Q: The target is L-threonylcarbamoyladenylate synthase from Desulfomicrobiaceae: MQWDSVDQAVAWLRRGGCVVYPTETLYALGCLATEVHACAMVTRRNSRPEGKPFPLIVSGWEMVQEFFLLPEAARALAHAFWPGPLTMVLACRQALAPETMDAQGRAAVRMTPHPVAAALCLGCGGPLVATSANVSGEPAPARPEEVDRAVLGEDIPLVSARPWPTGGKPSTIVVVEHGAIRVLREGAVPRAQLAVWGDVV

The starting binder is a nanobody: QVQLVESGGGLVQPGGSLRLSCAASGSISTLFRVGWYRQAPGEQRESVASMYYGGVTEYADSVKGRFTISRDNAKNTVALQMNSLKPEDTAVYYCHAILTRYGTSTDYWGQGTQVTVSS

In silico complex, binder last:
Amino acid sequence: MQWDSVDQAVAWLRRGGCVVYPTETLYALGCLATEVHACAMVTRRNSRPEGKPFPLIVSGWEMVQEFFLLPEAARALAHAFWPGPLTMVLACRQALAPETMDAQGRAAVRMTPHPVAAALCLGCGGPLVATSANVSGEPAPARPEEVDRAVLGEDIPLVSARPWPTGGKPSTIVVVEHGAIRVLREGAVPRAQLAVWGDVV
Amino acid sequence: QVQLVESGGGLVQPGGSLRLSCAASGSISTLFRVGWYRQAPGEQRESVASMYYGGVTEYADSVKGRFTISRDNAKNTVALQMNSLKPEDTAVYYCHAILTRYGTSTDYWGQGTQVTVSS
């Protein structure tokens, strides 16, 4: 089933539903990060290795401040790249579903520049899970027809509103600690661009 | 708190154009949804055009291709350009906004402006 209304998708997400939705890079499978049952369903559909938290998106700076701790050392980097495909590992101010936090209670968070993803996030009032909408081992989708029916099943709607993802690499994941930028995954933001803002390790 | 004030309504011939404007008392750049509803006599209020946070727009099928919603974040205004107007577009048009903060949504409505399309 396909939906092109942001309001419809927000209502579904607020009731604990899961959706496949467009981001700036690829289609994501997600739900509200505070919805324990929804996050468990995402895990079942997206066979993710245990111990790695689902990446999250936020809609803006108010949501960053409400849900996460942005340390002073990371602030310049966040302002340089957000909104954008840079994911930062940050401590949480609030309890989120277990699948979204690491062993230290931190989450992998980015401020999405994608208008549909950002509207969904703001309308729901909390961070959204944004894991790739693909069967493990297959390419992550950038067009609605590329989203595997095995991911959707009969119960997960596809938000097909435009713009669609541009494709390419997933977000880059970093953590800022001890005055350095530790790259956990190099993606859409290359190490060279990060090096302008500090020591990259 | 958001206050909304509409302007630009009036009488126009079929096929004509009008531009509605809505001035907001607070920042519109952080609102979840801004837009326009209309209500004809004896009918329910219906959504005409909406713009969501991030710029995604939606239109009622009856106005697609004829109406365009836009915003100016610096002036805190939302506009509705209405072209190729038809008698069926006759209604009171209301500016509408939804603020969502901390998981709570609040609706704000303007007082309305009359649009009449008649020979």
């Amino acid at each position: 089933m396909q939906w092109d209304s942001v309001d419809q998708a927000v209502a579904w997400l607020r009731r604990g539903g899961c959706v496949v939705y467009p981001t700036e890079t690829l289609y994501a499978l997600g739900c509200l990060a505070t919805e324990v049952h929804a996050c468990a369903m995402v895990t079942r559909r997206n066979s993710r290795p245990e111990g790695k938290p689902f990446p999250l998106i936020v809609s803006g700076w108010e949501m960053v401040q409400e849900f996460f701790l942005l340390p002073e050392a990371a602030r310049a980097l966040a302002h340089a790249f957000w909104p954008g495909p840079l994911t930062m590992v940050l401590a949480c101010r609030q309890a989120l579903a277990p699948e979204t936090m690491d062993a230290q209670g931190r989450a992998a968070v980015r401020m999405t520049p994608h208008p549909v993803a950002a509207a969904l996030c703001l309308g729901c009032g909390g961070p959204l899970v944004a894991t790739s909408a693909n069967v493990s081992g297959e390419p992550a989708p950038a067009r609605p027809e590329e989203v595997d029916r095995a991911v959707l099943g009969e119960d997960i709607p596809l938000v097909s509103a435009r713009p669609w993802p541009t494709g390419g690499k997933p977000s880059t994941i970093v953590v800022v600690e001890h005055g350095a930028i530790r790259v956990l995954r190099e993606g859409a933001v290359p190490r060279a661009q990060l090096a302008v803002w500090g020591d990259v390790v | 708190q958001v206050q909304l004030v509409e302007s630009g309504g009036g009488l126009v011939q079929p096929g004509g154009s009008l531009r509605l404007s809505c001035a907001a008392s607070g920042s519109i750049s952080t609102l979840f949804r801004v837009g326009w509803y209309r209500q004809a006599p004896g009918e329910q209020r219906e959504s005409v055009a909406s713009m969501y946070y991030g710029g995604v727009t939606e239109y009622a099928d009856s106005v697609k291709g004829r109406f365009t919603i836009s915003r100016d974040n610096a002036k805190n205004t939302v506009a509705l350009q209405m072209n190729s107007l038809k008698p069926e577009d006759t209604a009171v048009y209301y500016c509408h906004a939804i603020l969502t903060r901390y998981g709570t949504s609040t609706d704000y409505w303007g007082q309305g402006t009359q649009v009449t399309v008649s020979s």

How does it sit on the target?

A: All structures and binding changes here are computed, not observed. Numbering is sequential along each chain, with no antibody scheme.

In the binder's CDR1, Phe32 lies against target Val6, Val10, Leu122 and Gly123, and Arg33 pairs with target Asp7. In CDR2, Tyr52, Tyr53, Val56 and Glu58 span the target's N-terminal stretch, Ser59 and the helix around Ala118. CDR3 reaches target Arg14, Glu62 and Glu66.

Q: What does Y53V do in the first round?

A: It comes out far behind the start in the prediction. Tyr53 hydrogen-bonds to the backbone of target Ser59 and rests against Ala118, Ala119 and Leu122. Valine, probably too short to span them, yields no reliable pose.

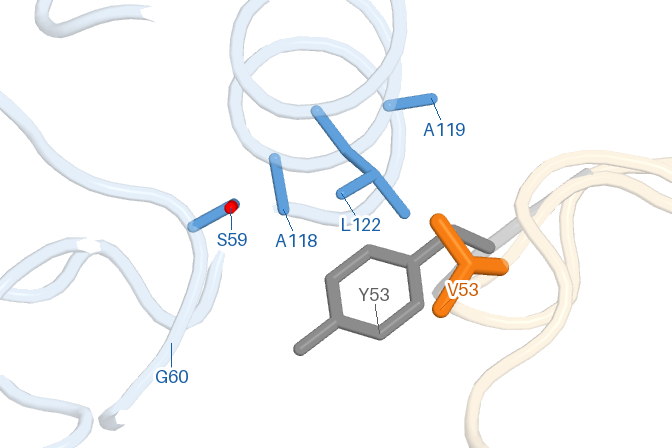
Y53V overlaid on the earlier pose, with the old side chain gray, the new one orange, and target residues including Ser59 and Leu122 blue. Only one of the repeated predictions is pictured each time, with dashes for its possible hydrogen bonds; only those that persist from model to model count as bonds in the text.

Q: And Y52K?

A: This is expected to be a much weaker binder, with no dependable placement. Tyr52 contacts target Val6 and hydrogen-bonds to Asp7. Lysine could complement that acid, but charge apparently cannot replace the ring and hydroxyl.

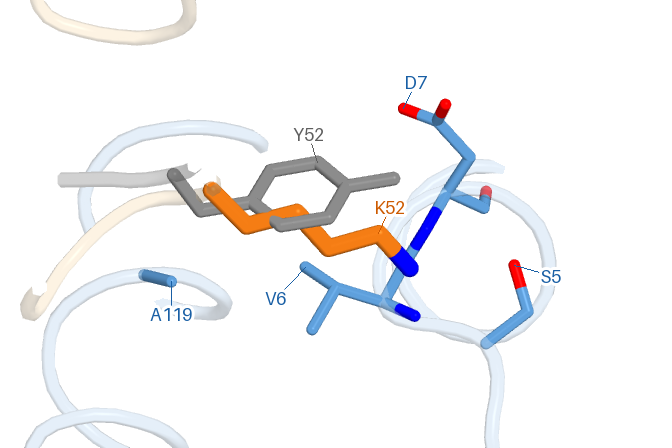
Y52K overlaid on the earlier pose, near target Val6 and Asp7.

Q: What about Y53D?

A: It is predicted to destabilize the complex severely, leaving the pose uncertain. Aspartate would bring a charge to the nonpolar target patch that Tyr53 covers, which is probably costly.

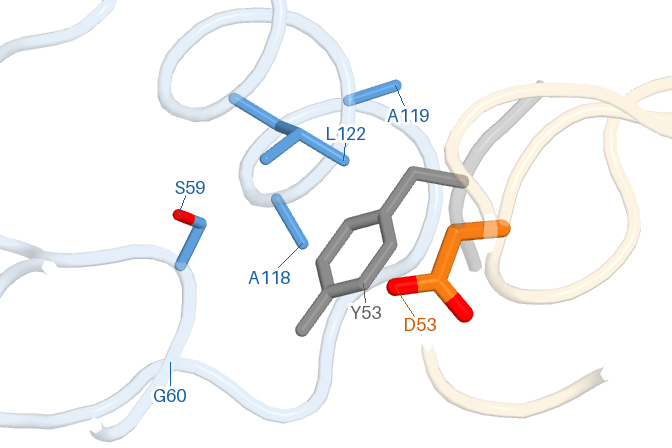
Y53D beside target Ser59, Ala118 and Leu122.

Q: How does Y52T fare?

A: The prediction puts it far behind and cannot place it reliably. Threonine keeps a hydroxyl, but presumably lacks tyrosine's reach toward target Asp7 and its surface against Val6.

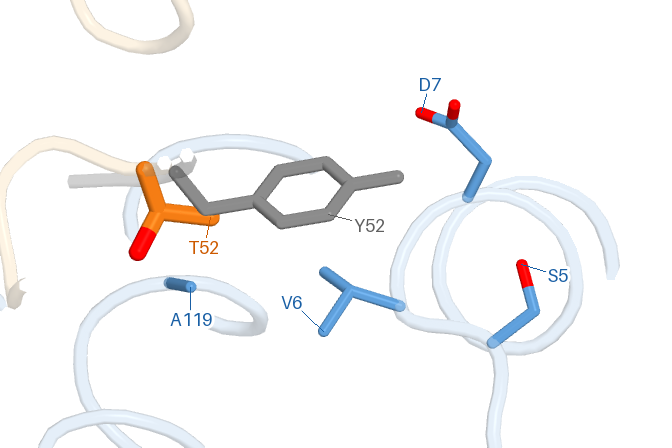
Y52T overlaid on the earlier pose, near target Val6 and Asp7.

Q: What happens with F32I in CDR1?

A: A much weaker binder is expected, with no settled pose. Isoleucine is hydrophobic too, so the target patch around Val10 and Leu122 may need the shape of a flat ring.

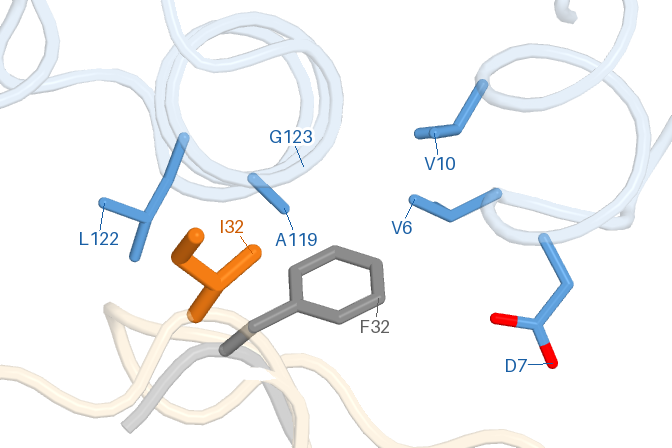
F32I among target Val6, Val10 and Leu122.

Q: And F32N?

A: It also falls far behind in the prediction. No trustworthy pose emerges, but small, polar asparagine seems ill suited to the nonpolar surface that Phe32 covers.

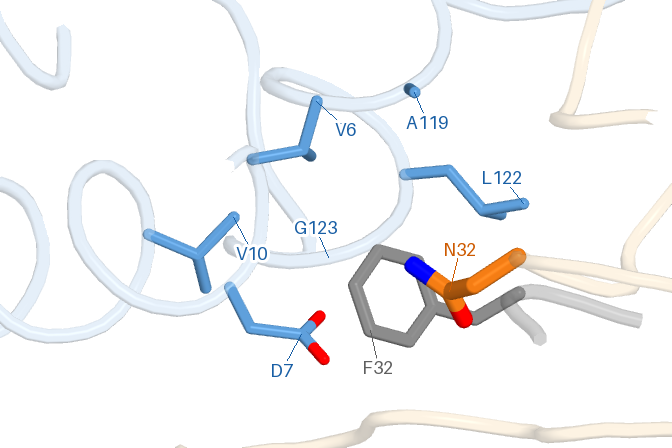
F32N among target Val6, Val10 and Leu122.

Q: What does R33Y do?

A: The edit is predicted to destabilize the complex greatly. Neutral tyrosine cannot keep arginine's salt bridge to target Asp7, a plausible cause, although the variant's placement is unresolved.

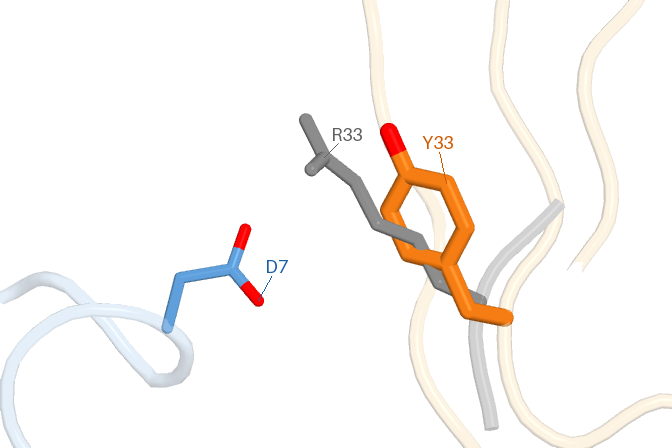
R33Y overlaid on the earlier pose, near target Asp7.

Q: How about F32Y?

A: It is expected to be a much stronger binder and replaces the start as the running best. Tyr32 keeps the contacts with target Val6, Val10, Leu122 and Gly123, and now also touches and hydrogen-bonds to Asp7. The hydroxyl appears to add a polar anchor without disturbing the ring's fit.

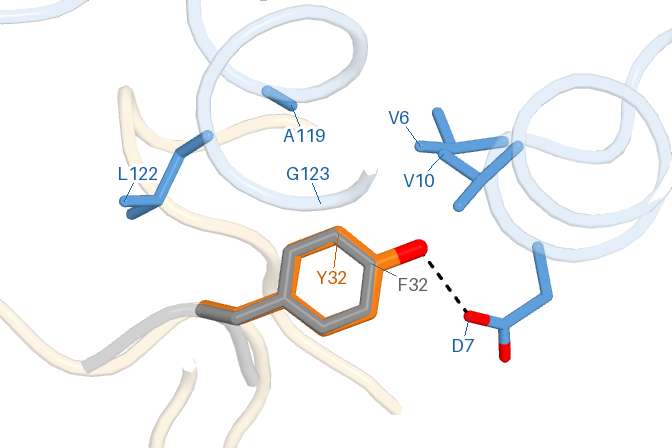
F32Y among target Val6, Asp7, Val10 and Leu122.

Q: With Tyr32 carried forward, what does R101K in CDR3 do?

A: Predicted binding is about level, so the running best keeps arginine. Its salt bridge to target Glu62 dwindles to a glancing contact with lysine, suggesting that this pair contributes little.

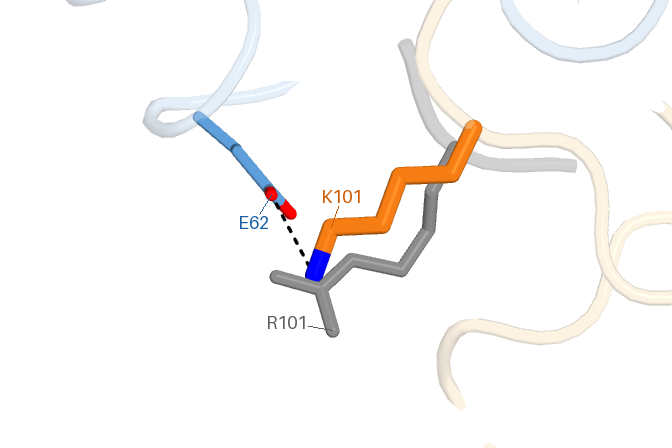
R101K beside target Glu62.

Q: And T30S in CDR1?

A: The prediction is essentially unchanged, and Thr30 stays. Both side chains only graze target Leu122, so the lost methyl group probably matters little.

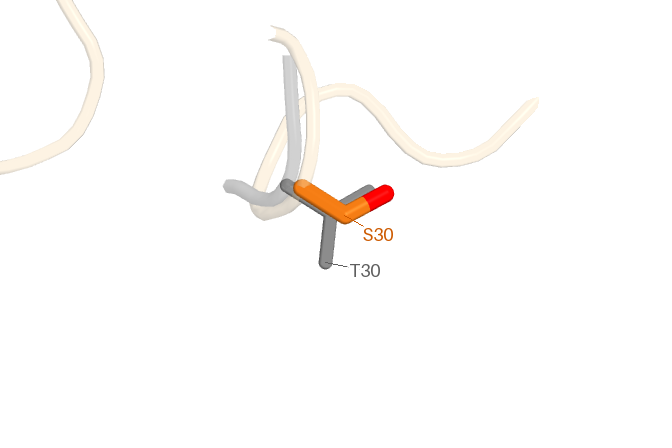
T30S, with no target residue near enough to draw.

Q: What comes of Y53M?

A: It lands far behind the running best in the prediction. Methionine still meets target Ser59, Ala118 and Leu122, but loses the backbone hydrogen bond and the Ala119 contact. Binder Arg33 also loses its packing against target Asp7. Hydrophobic bulk alone seems insufficient here.

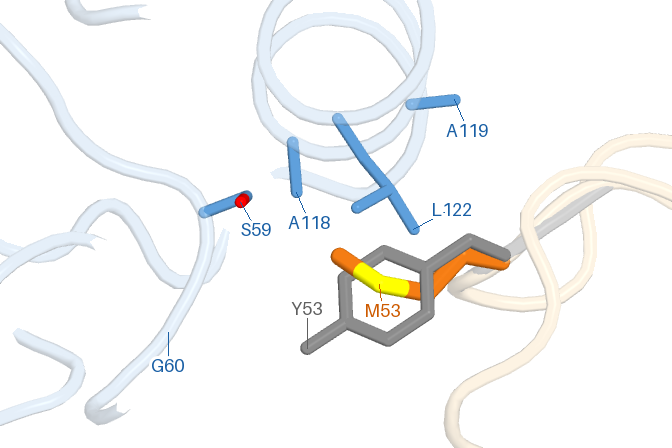
Y53M beside target Ser59, Ala118, Ala119 and Leu122.

Q: What about Y32R?

A: Much weaker binding is expected, without a credible pose. Arginine can donate hydrogen bonds, but its flexible, charged chain probably cannot reproduce the ring's fit against the target's valines and Leu122.

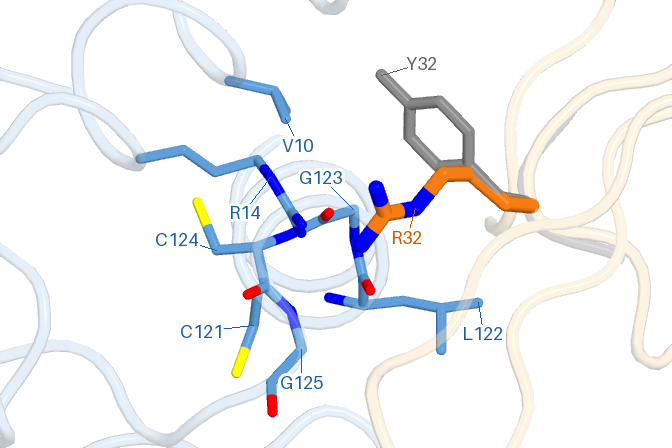
Y32R overlaid on the earlier pose, near target Val10, Arg14 and Leu122.

Q: How does the round with G54V in CDR2 go?

A: It is predicted to destabilize the complex sharply. Gly54 only brushes target Pro115, and the valine variant has no reliable placement. Branching right beside the backbone may strain the loop, but the contacts cannot settle that.

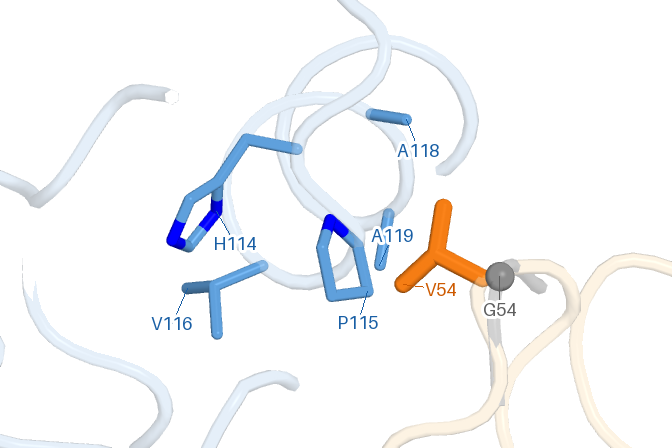
G54V overlaid on the earlier pose, near target Pro115 and Ala118.

Q: And Y52L?

A: In the prediction it trails far behind, its pose uncertain. In the running best, Tyr52 hydrogen-bonds to both the side chain and backbone of target Asp7. Leucine might suit neighboring Val6, but its side chain can form neither bond.

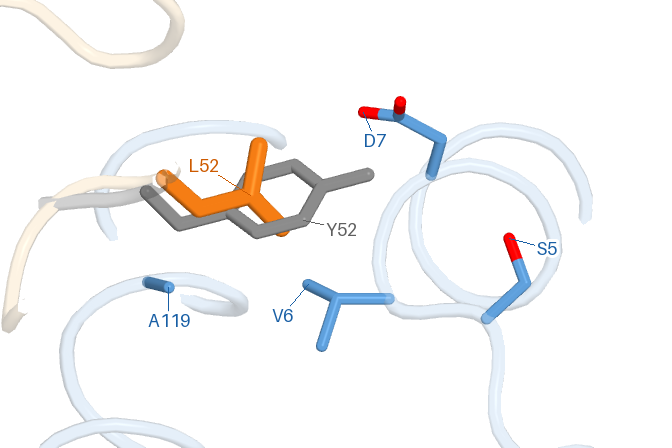
Y52L beside target Val6 and Asp7.

Q: What does T100V in CDR3 do?

A: It comes out ahead in the prediction and joins F32Y in the running best. Both residues rest against target Gly123, so the contacts do not explain the gain. Exchanging a hydroxyl for a methyl may make this position cheaper to bury.

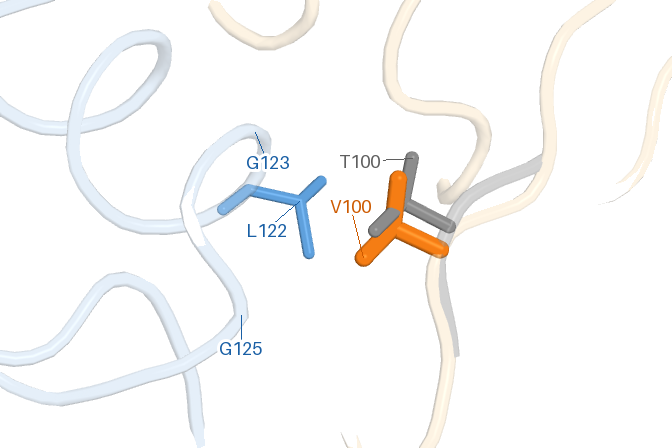
T100V beside target Leu122, Gly123 and Gly125.

Q: On that background, what about Y53R?

A: This variant is expected to be a far weaker binder and cannot be placed with confidence. Arginine has length, but probably fits poorly where tyrosine combines nonpolar packing with a bond to the target's Ser59 backbone.

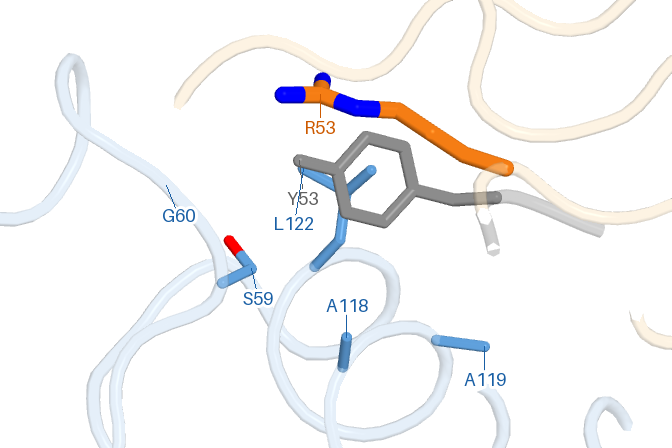
Y53R beside target Ser59, Ala118 and Leu122.

Q: And G54L?

A: It is predicted to stabilize the complex and is kept. Where glycine skims target Pro115, leucine settles against both Pro115 and Ala118. Leucine branches one carbon farther out than valine, which may let it reach this nonpolar surface without crowding the loop.

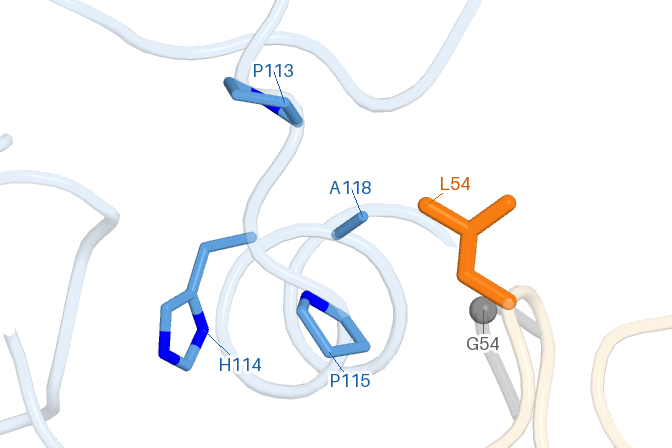
G54L beside target His114, Pro115 and Ala118.

Q: Which design is best overall?

A: F32Y/G54L/T100V comes out far ahead of the start in the prediction, with a confidently modelled interface. Its sequence is: QVQLVESGGGLVQPGGSLRLSCAASGSISTLYRVGWYRQAPGEQRESVASMYYLGVTEYADSVKGRFTISRDNAKNTVALQMNSLKPEDTAVYYCHAILVRYGTSTDYWGQGTQVTVSS

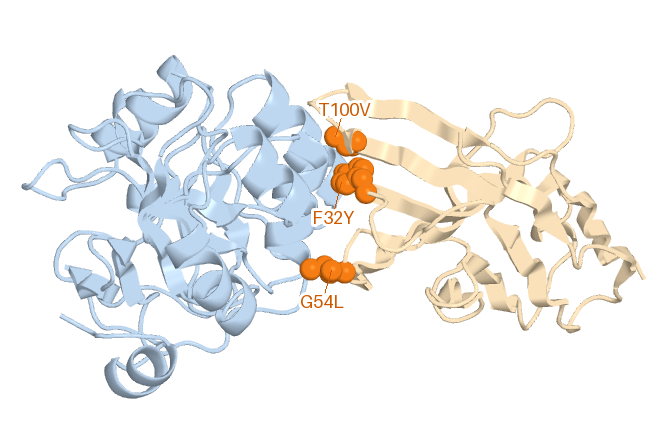
The final complex, with the target pale blue, the binder pale orange and the F32Y/G54L/T100V side chains as orange spheres.

Q: So what does this target want from a binder?

A: The predictions favor tyrosines at binder positions 32, 52 and 53, each combining ring packing with hydrogen bonding. Tyr32 and Tyr52 converge on target Asp7, alongside the positive charge of binder Arg33, while Tyr53 holds the backbone of target Ser59. Around this core, they favor nonpolar leucine at 54 and valine at 100, and are indifferent to the conservative edits at 30 and 101.

They disfavor aliphatic, small polar or charged replacements for the core rings, tyrosine in place of Arg33, and valine at 54, where shape seems to matter as much as hydrophobicity.